# Mutating a minibinder against a DUF3800 domain-containing protein

The target was the DUF3800 domain-containing protein from Bifidobacterium hapali.

Target sequence: MWPSLRFGVDDSADSTGNTRLAIIGHRGPDCGVARIDLRAADGTVVCSRLFDTYAAHAYDGLLFVSMPLAAGQYVATVTALGETGLWIEKSGRRRGGTDTFVNVHRAELLRA

Starting binder sequence: MPEKLKKIILKSIIENAEKLSEFFGSLKEIKEELEEEIEEYYEQIGENKEFEKFFKKLEKEAESAKSPEEIIKLFKRFL

Predicted complex (target, then binder):
Amino acid sequence: MWPSLRFGVDDSADSTGNTRLAIIGHRGPDCGVARIDLRAADGTVVCSRLFDTYAAHAYDGLLFVSMPLAAGQYVATVTALGETGLWIEKSGRRRGGTDTFVNVHRAELLRA
Amino acid sequence: MPEKLKKIILKSIIENAEKLSEFFGSLKEIKEELEEEIEEYYEQIGENKEFEKFFKKLEKEAESAKSPEEIIKLFKRFL
């Protein structure tokens, strides 16, 4: 189970609708699909998105960036699904990993 | 503050490109991998004219490149 992240987006006009959550971590051939859940303080799921942390060769970088967030208090949870991404690239080459790791290093709040 | 997000995106793409070039993959395959990463970020960002212009510029530069090194050089110019 991945740690929960609690954070707030303040109600200033510059912050509301201009703040995004970015997840930074490891990508590589042994990495798989994750789900991010953003919940408001009352437990309502604001966002639930899948993202693939696979890369053909290992490097650290951006794993996910959210839509603009309204003012409020949030809990973000990243869950490894135990799945590899199964898709066919435009070249016909199968893209997919050798394992299902999800390695989150940090999260950042990015404001306009 | 779109500038900070653009830099994070660029650094991620550049790191990916540098790793891909080390493995002697074809230029076509490298371009496809980078396009996939760009499309992921485009989808995640959503509708935004500034980012739409940014991503289109990155795709155009990558499409015109004749080597992996040229792709990396071009992307670094945006930093």

All structures were predicted, and whether a mutation strengthened, weakened or preserved binding was decided by computation rather than measurement.

1. With I45Y introduced, predicted affinity fell sharply. The binder's I45, on helix 2, had rested against target R20 and V65 and hydrogen-bonded to R20 through its backbone. The variant could not be placed reliably, perhaps because a ring did not fit there.

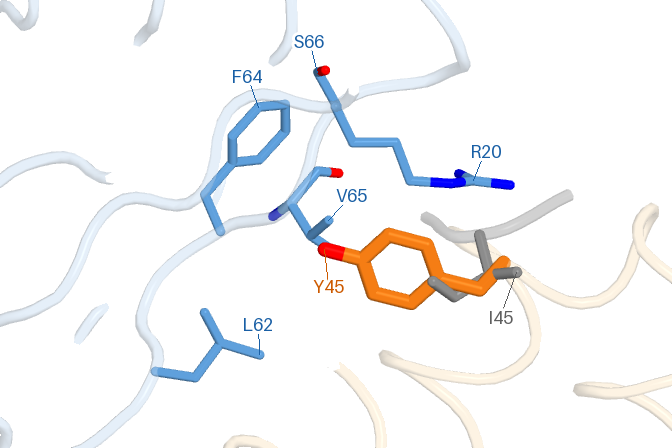
I45Y overlaid on the earlier pose near target R20 and V65, with the old side chain gray, the new one orange and target residues blue. Each close-up shows one of several predicted models, with close polar atoms joined by dashes; the description keeps to bonds found in a majority of the models.

2. F23D, on helix 1, was likely an improvement and was kept. F23 had only packed against the target's H57, whereas D23 both touched it and hydrogen-bonded to it. The new bond or the smaller side chain could have been responsible.

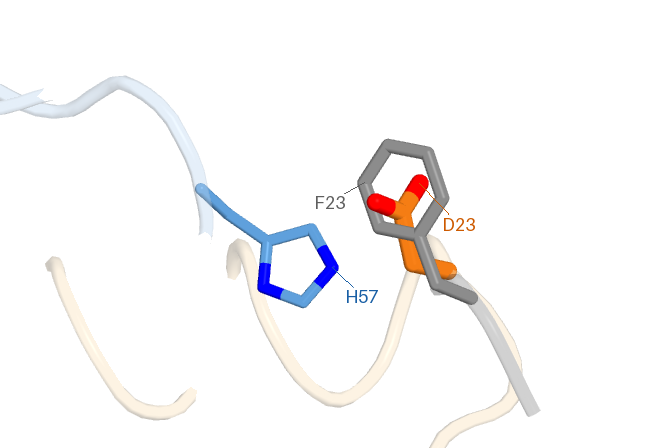
F23D beside target H57.

3. With E33Y, predicted binding came out far weaker than for the best design so far. E33, on helix 2, had formed a salt bridge with target R93. Tyrosine could not supply that charge, and no dependable pose emerged.

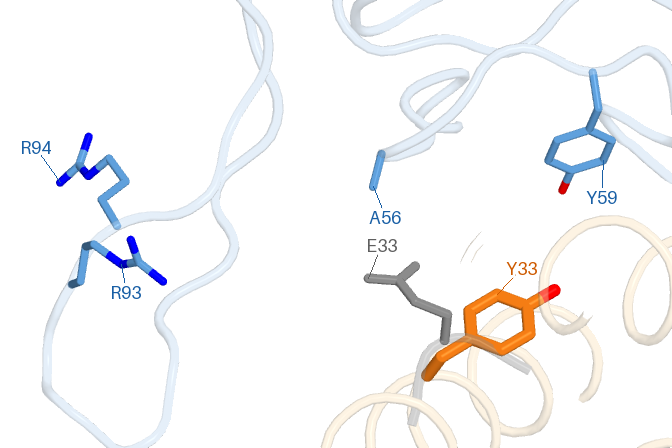
E33Y with target A56, Y59, R93 and R94.

4. Predicted affinity after I45F was much reduced. As with tyrosine, an aromatic ring replaced the isoleucine beside target R20 and V65, and the binder's position became uncertain. Phenylalanine has no hydroxyl, so the shared problem was probably bulk or shape.

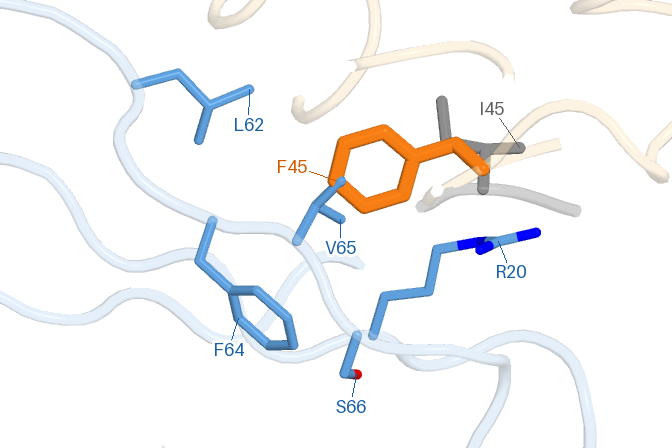
I45F superimposed on the earlier pose near target R20 and V65.

5. The modelled interaction between the target and the E15R/E40R/Y41N variant suffered badly. On helix 1, R15 lay against target Y59 as E15 had. On helix 2, E40R turned a salt bridge with target R27 into a meeting of two positive charges, though it added a hydrogen bond to Y59. N41 only grazed target L62, losing the tyrosine's packing and its bond to the L62 backbone. Either helix 2 mutation could plausibly have done the damage.

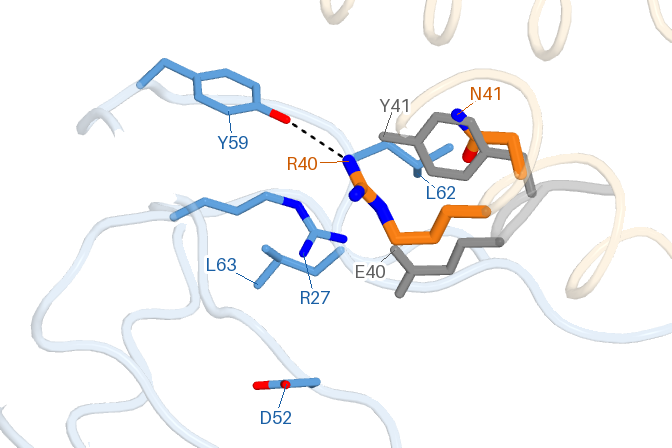
E40R and Y41N with target R27, Y59 and L62.

6. With I9V/E33I/E36Y introduced, computed affinity dropped steeply. Position 9, on helix 1, hardly reached target L62 with either residue. On helix 2, E36 had no stable partner in this comparison, and Y36 merely brushed target S91. I33 gave up the salt bridge to target R93 and found nothing in return, making it the likeliest culprit, although the binder's E39 also lost its bridge to target K90.

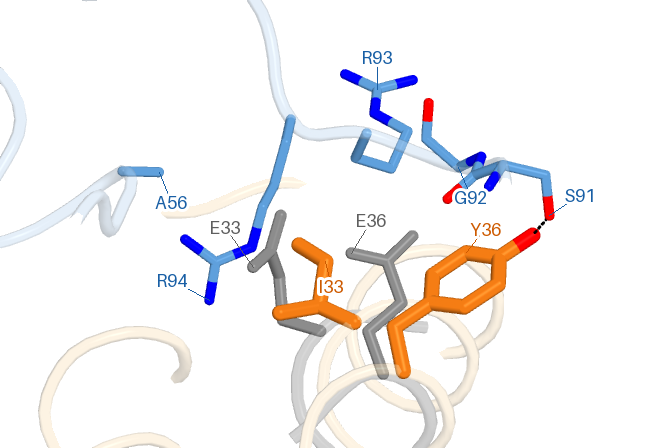
E36Y and E33I near target S91 and R93.

7. L5W/E15R/N48F was likely a major setback. The binder's L5, on helix 1, had packed against target V65 and L110, E15 against Y59, and the loop residue N48 had just skimmed R20. The variant had no trustworthy pose. Tryptophan may have crowded the leucine's site, but the three effects could not be separated.

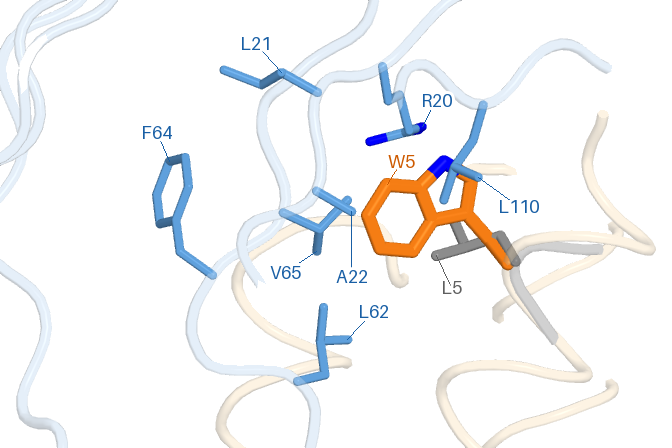
L5W overlaid on the earlier pose near target V65 and L110.

8. With E15K, predicted binding came out about equal to the best design so far, and the mutation was not adopted. Lysine preserved the packing on target Y59 and added a hydrogen bond to the backbone of target D60. Since reversing the charge mattered so little, the aliphatic stem of the side chain probably did the work.

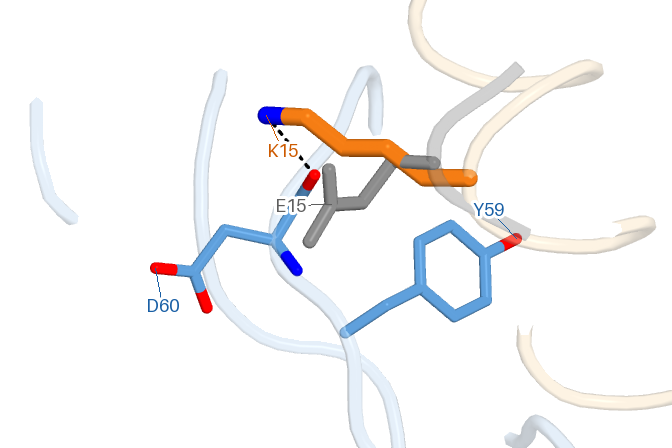
E15K with target Y59 and D60.

9. Predicted affinity after D23A/I45V/R77K was improved, and all three mutations were carried forward. A23 still touched target H57, without the hydrogen bond, which suggested that step 2 had owed more to shedding bulk. V45 retained its packing and backbone bond with target R20 but lost contact with V65. Position 77, on helix 4, had no lasting target contact before or after. The contacts did not explain the gain, and no single mutation could be credited.

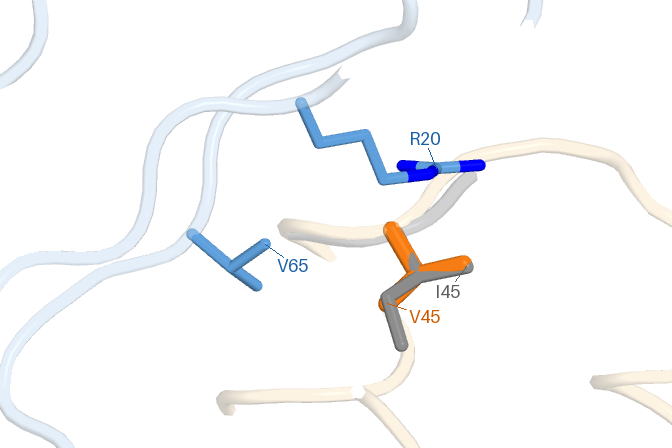
I45V with target R20 and V65.

10. The modelled interaction between the target and the E36F variant benefited, and this became the best design so far. Here the binder's E36 had bridged to target R95 while sitting close to the like-charged E89. Phenylalanine instead packed against W87, I88, E89 and R95, probably relieving repulsion while covering nonpolar surface. The binder's E33 also gained packing and a hydrogen bond with target A56, and N16 a bond to target Y59. In hindsight, the ring at position 36 may not have been the trouble in step 6.

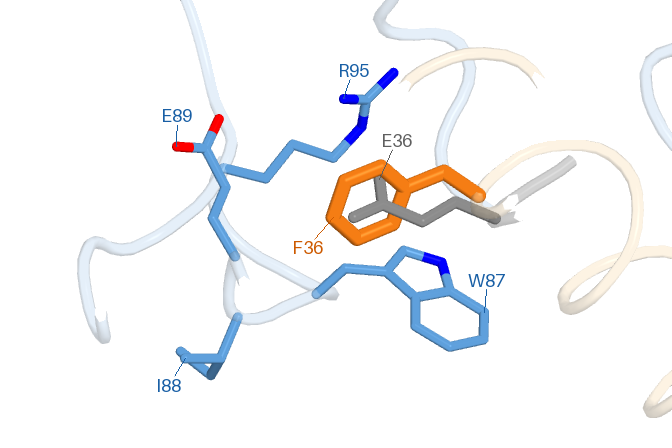
E36F with target W87, I88, E89 and R95.

11. With G25F/E33N/F36E introduced, predicted affinity fell a long way. F25 reached from a binder loop to target A56, a contact glycine had lacked. However, N33 lost the glutamate's hold on A56 and its salt bridge, by then with target R95. E36 bridged to target R93 but surrendered the ring's packing. Undoing step 10 presumably contributed to the decline.

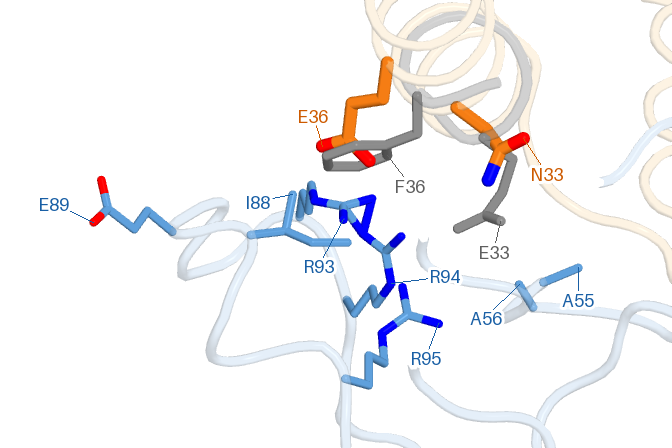
F36E and E33N near target A56, E89, R93 and R95.

12. N16Y/E40L/V45Y was likely a large step backward. Y16, on helix 1, touched target H57 and Y59, trading a hydrogen bond to Y59 for one to the H57 backbone. E40 had bridged to target R27, bonded to the D52 backbone and packed on F51 and W87, and leucine kept only W87. Y45 left target R20 for L62, F64 and V65, while the binder's S12, A23 and E33 lost contacts. The ring therefore seemed to find room only in a rearranged interface.

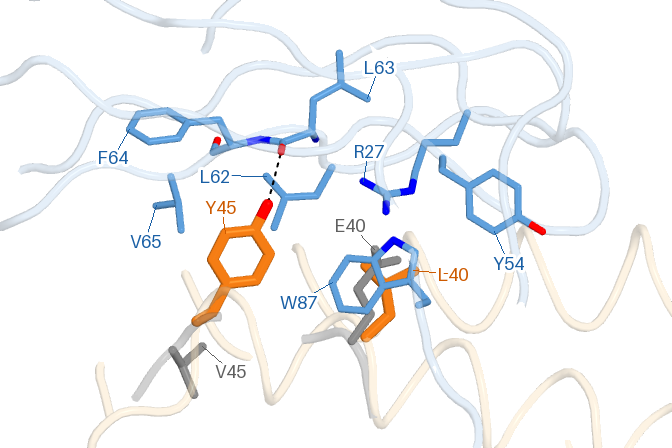
E40L and V45Y near target R27, F64, V65 and W87, with the old binder laid onto the new pose.

13. With Y41F, computed binding roughly matched the best design so far, which retained tyrosine. F41 still packed on target L62 but could not hydrogen-bond to its backbone, and the binder's L5 and Q44 lost some packing. The ring evidently mattered more than the hydroxyl, consistent with the loss seen with asparagine in step 5.

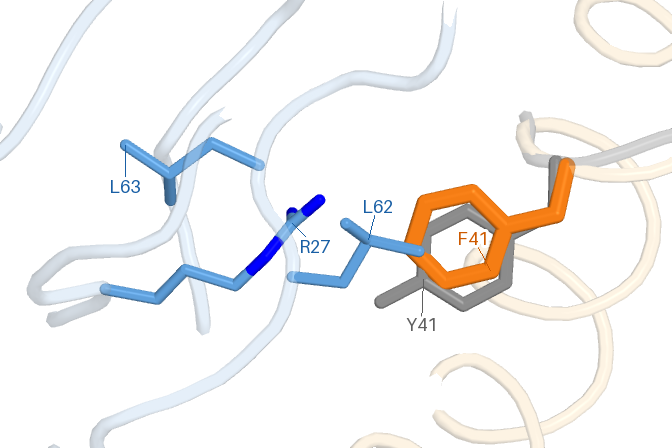
Y41F with target R27, L62 and L63.

14. Predicted affinity after I9R/E35D/E40H was greatly reduced, and the complex could not be modelled with confidence. The binder's I9 had been marginal to the interface, but E35 and E40, on helix 2, had formed salt bridges with target K90 and R27, respectively. Aspartate may have been too short and histidine lacked the negative charge, though neither was tested alone.

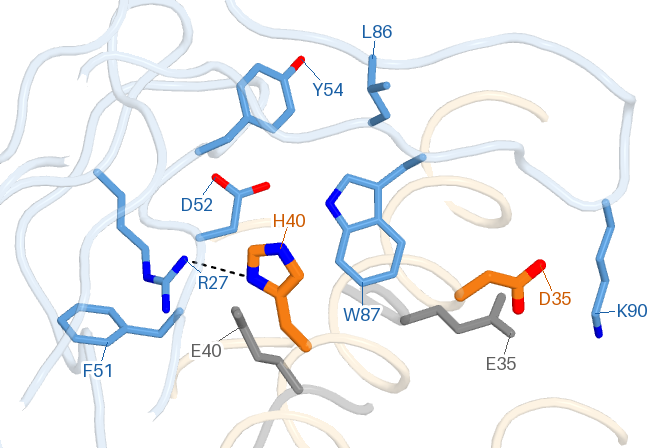
E40H and E35D with target R27, W87 and K90.

15. The modelled interaction between the target and the K4E variant was essentially unaffected, so lysine stayed. Near the start of helix 1, K4 had packed on target L110, whereas E4 hydrogen-bonded to the backbone of target R111. One peripheral contact apparently substituted for another.

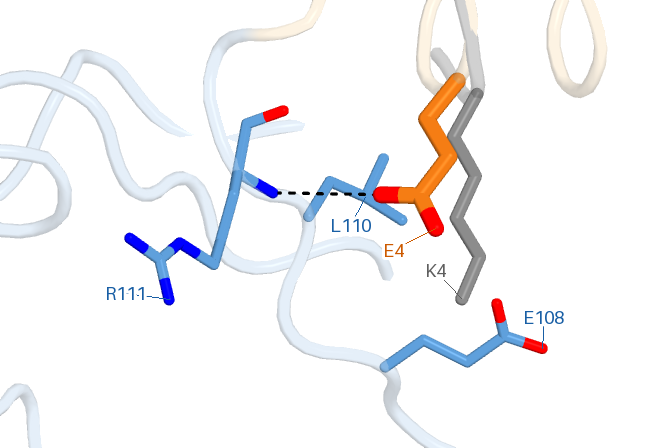
K4E with target E108, L110 and R111.

16. With E33N introduced alone, predicted affinity fell heavily. Asparagine hydrogen-bonded to target R95, but the salt bridge was gone, as were the packing and backbone bond at target A56. New contacts between the binder's E32 and target K90 did not compensate. Position 33 appeared to need glutamate's charge, its reach, or both, and this mutation could have accounted for much of the loss in step 11.

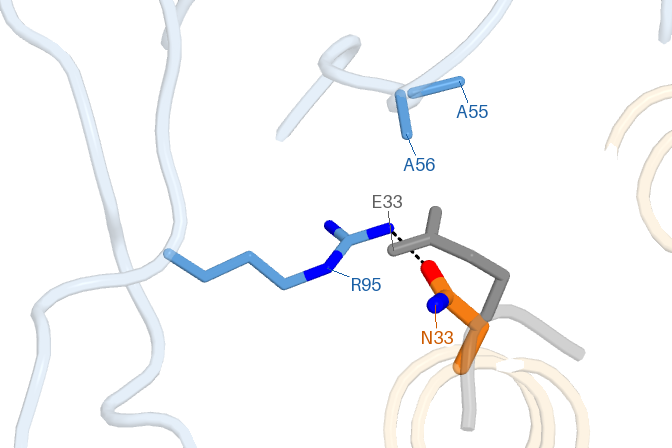
E33N with target A55, A56 and R95.

The best design overall came from step 10. It differed from the start by F23A/E36F/I45V/R77K, had a confidently modelled interface and was predicted to bind far better.

Final binder sequence: MPEKLKKIILKSIIENAEKLSEAFGSLKEIKEELEFEIEEYYEQVGENKEFEKFFKKLEKEAESAKSPEEIIKLFKKFL

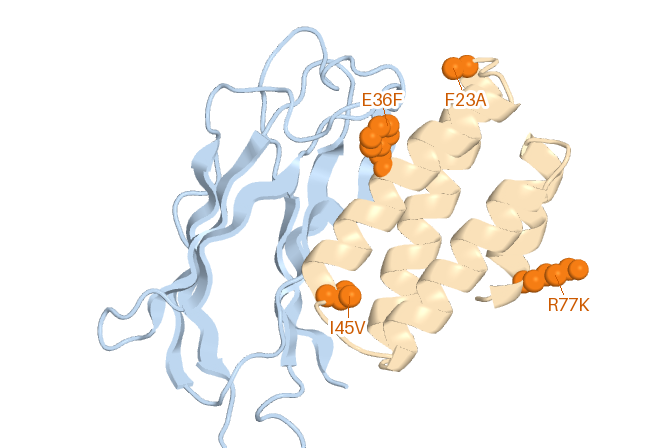
The final complex, with the target pale blue, the binder pale orange and side chains that differ from the start as orange spheres.

For this target, the predictions favored a helix 2 that combined acidic and aromatic side chains. Glutamate suited binder position 33, beside target A56 and R95, and position 40, facing R27, although the latter was only replaced in combinations, as was E35 opposite K90. Phenylalanine was favored at 36, against the target's W87 loop, and either tyrosine or phenylalanine served at 41, against L62. Position 45 preferred a compact, branched residue beside target R20.

On helix 1, the predictions favored a small residue at 23, next to target H57, and tolerated either charge at 4 and 15. The binder's L5, I8, S12, N16 and Q44 completed the interface along target Y59 to V65 and L110, but were never varied alone. The changes to avoid were rings at 45, loss of glutamate at 33 and, less certainly, loss of the acid at 40 or the ring at 41.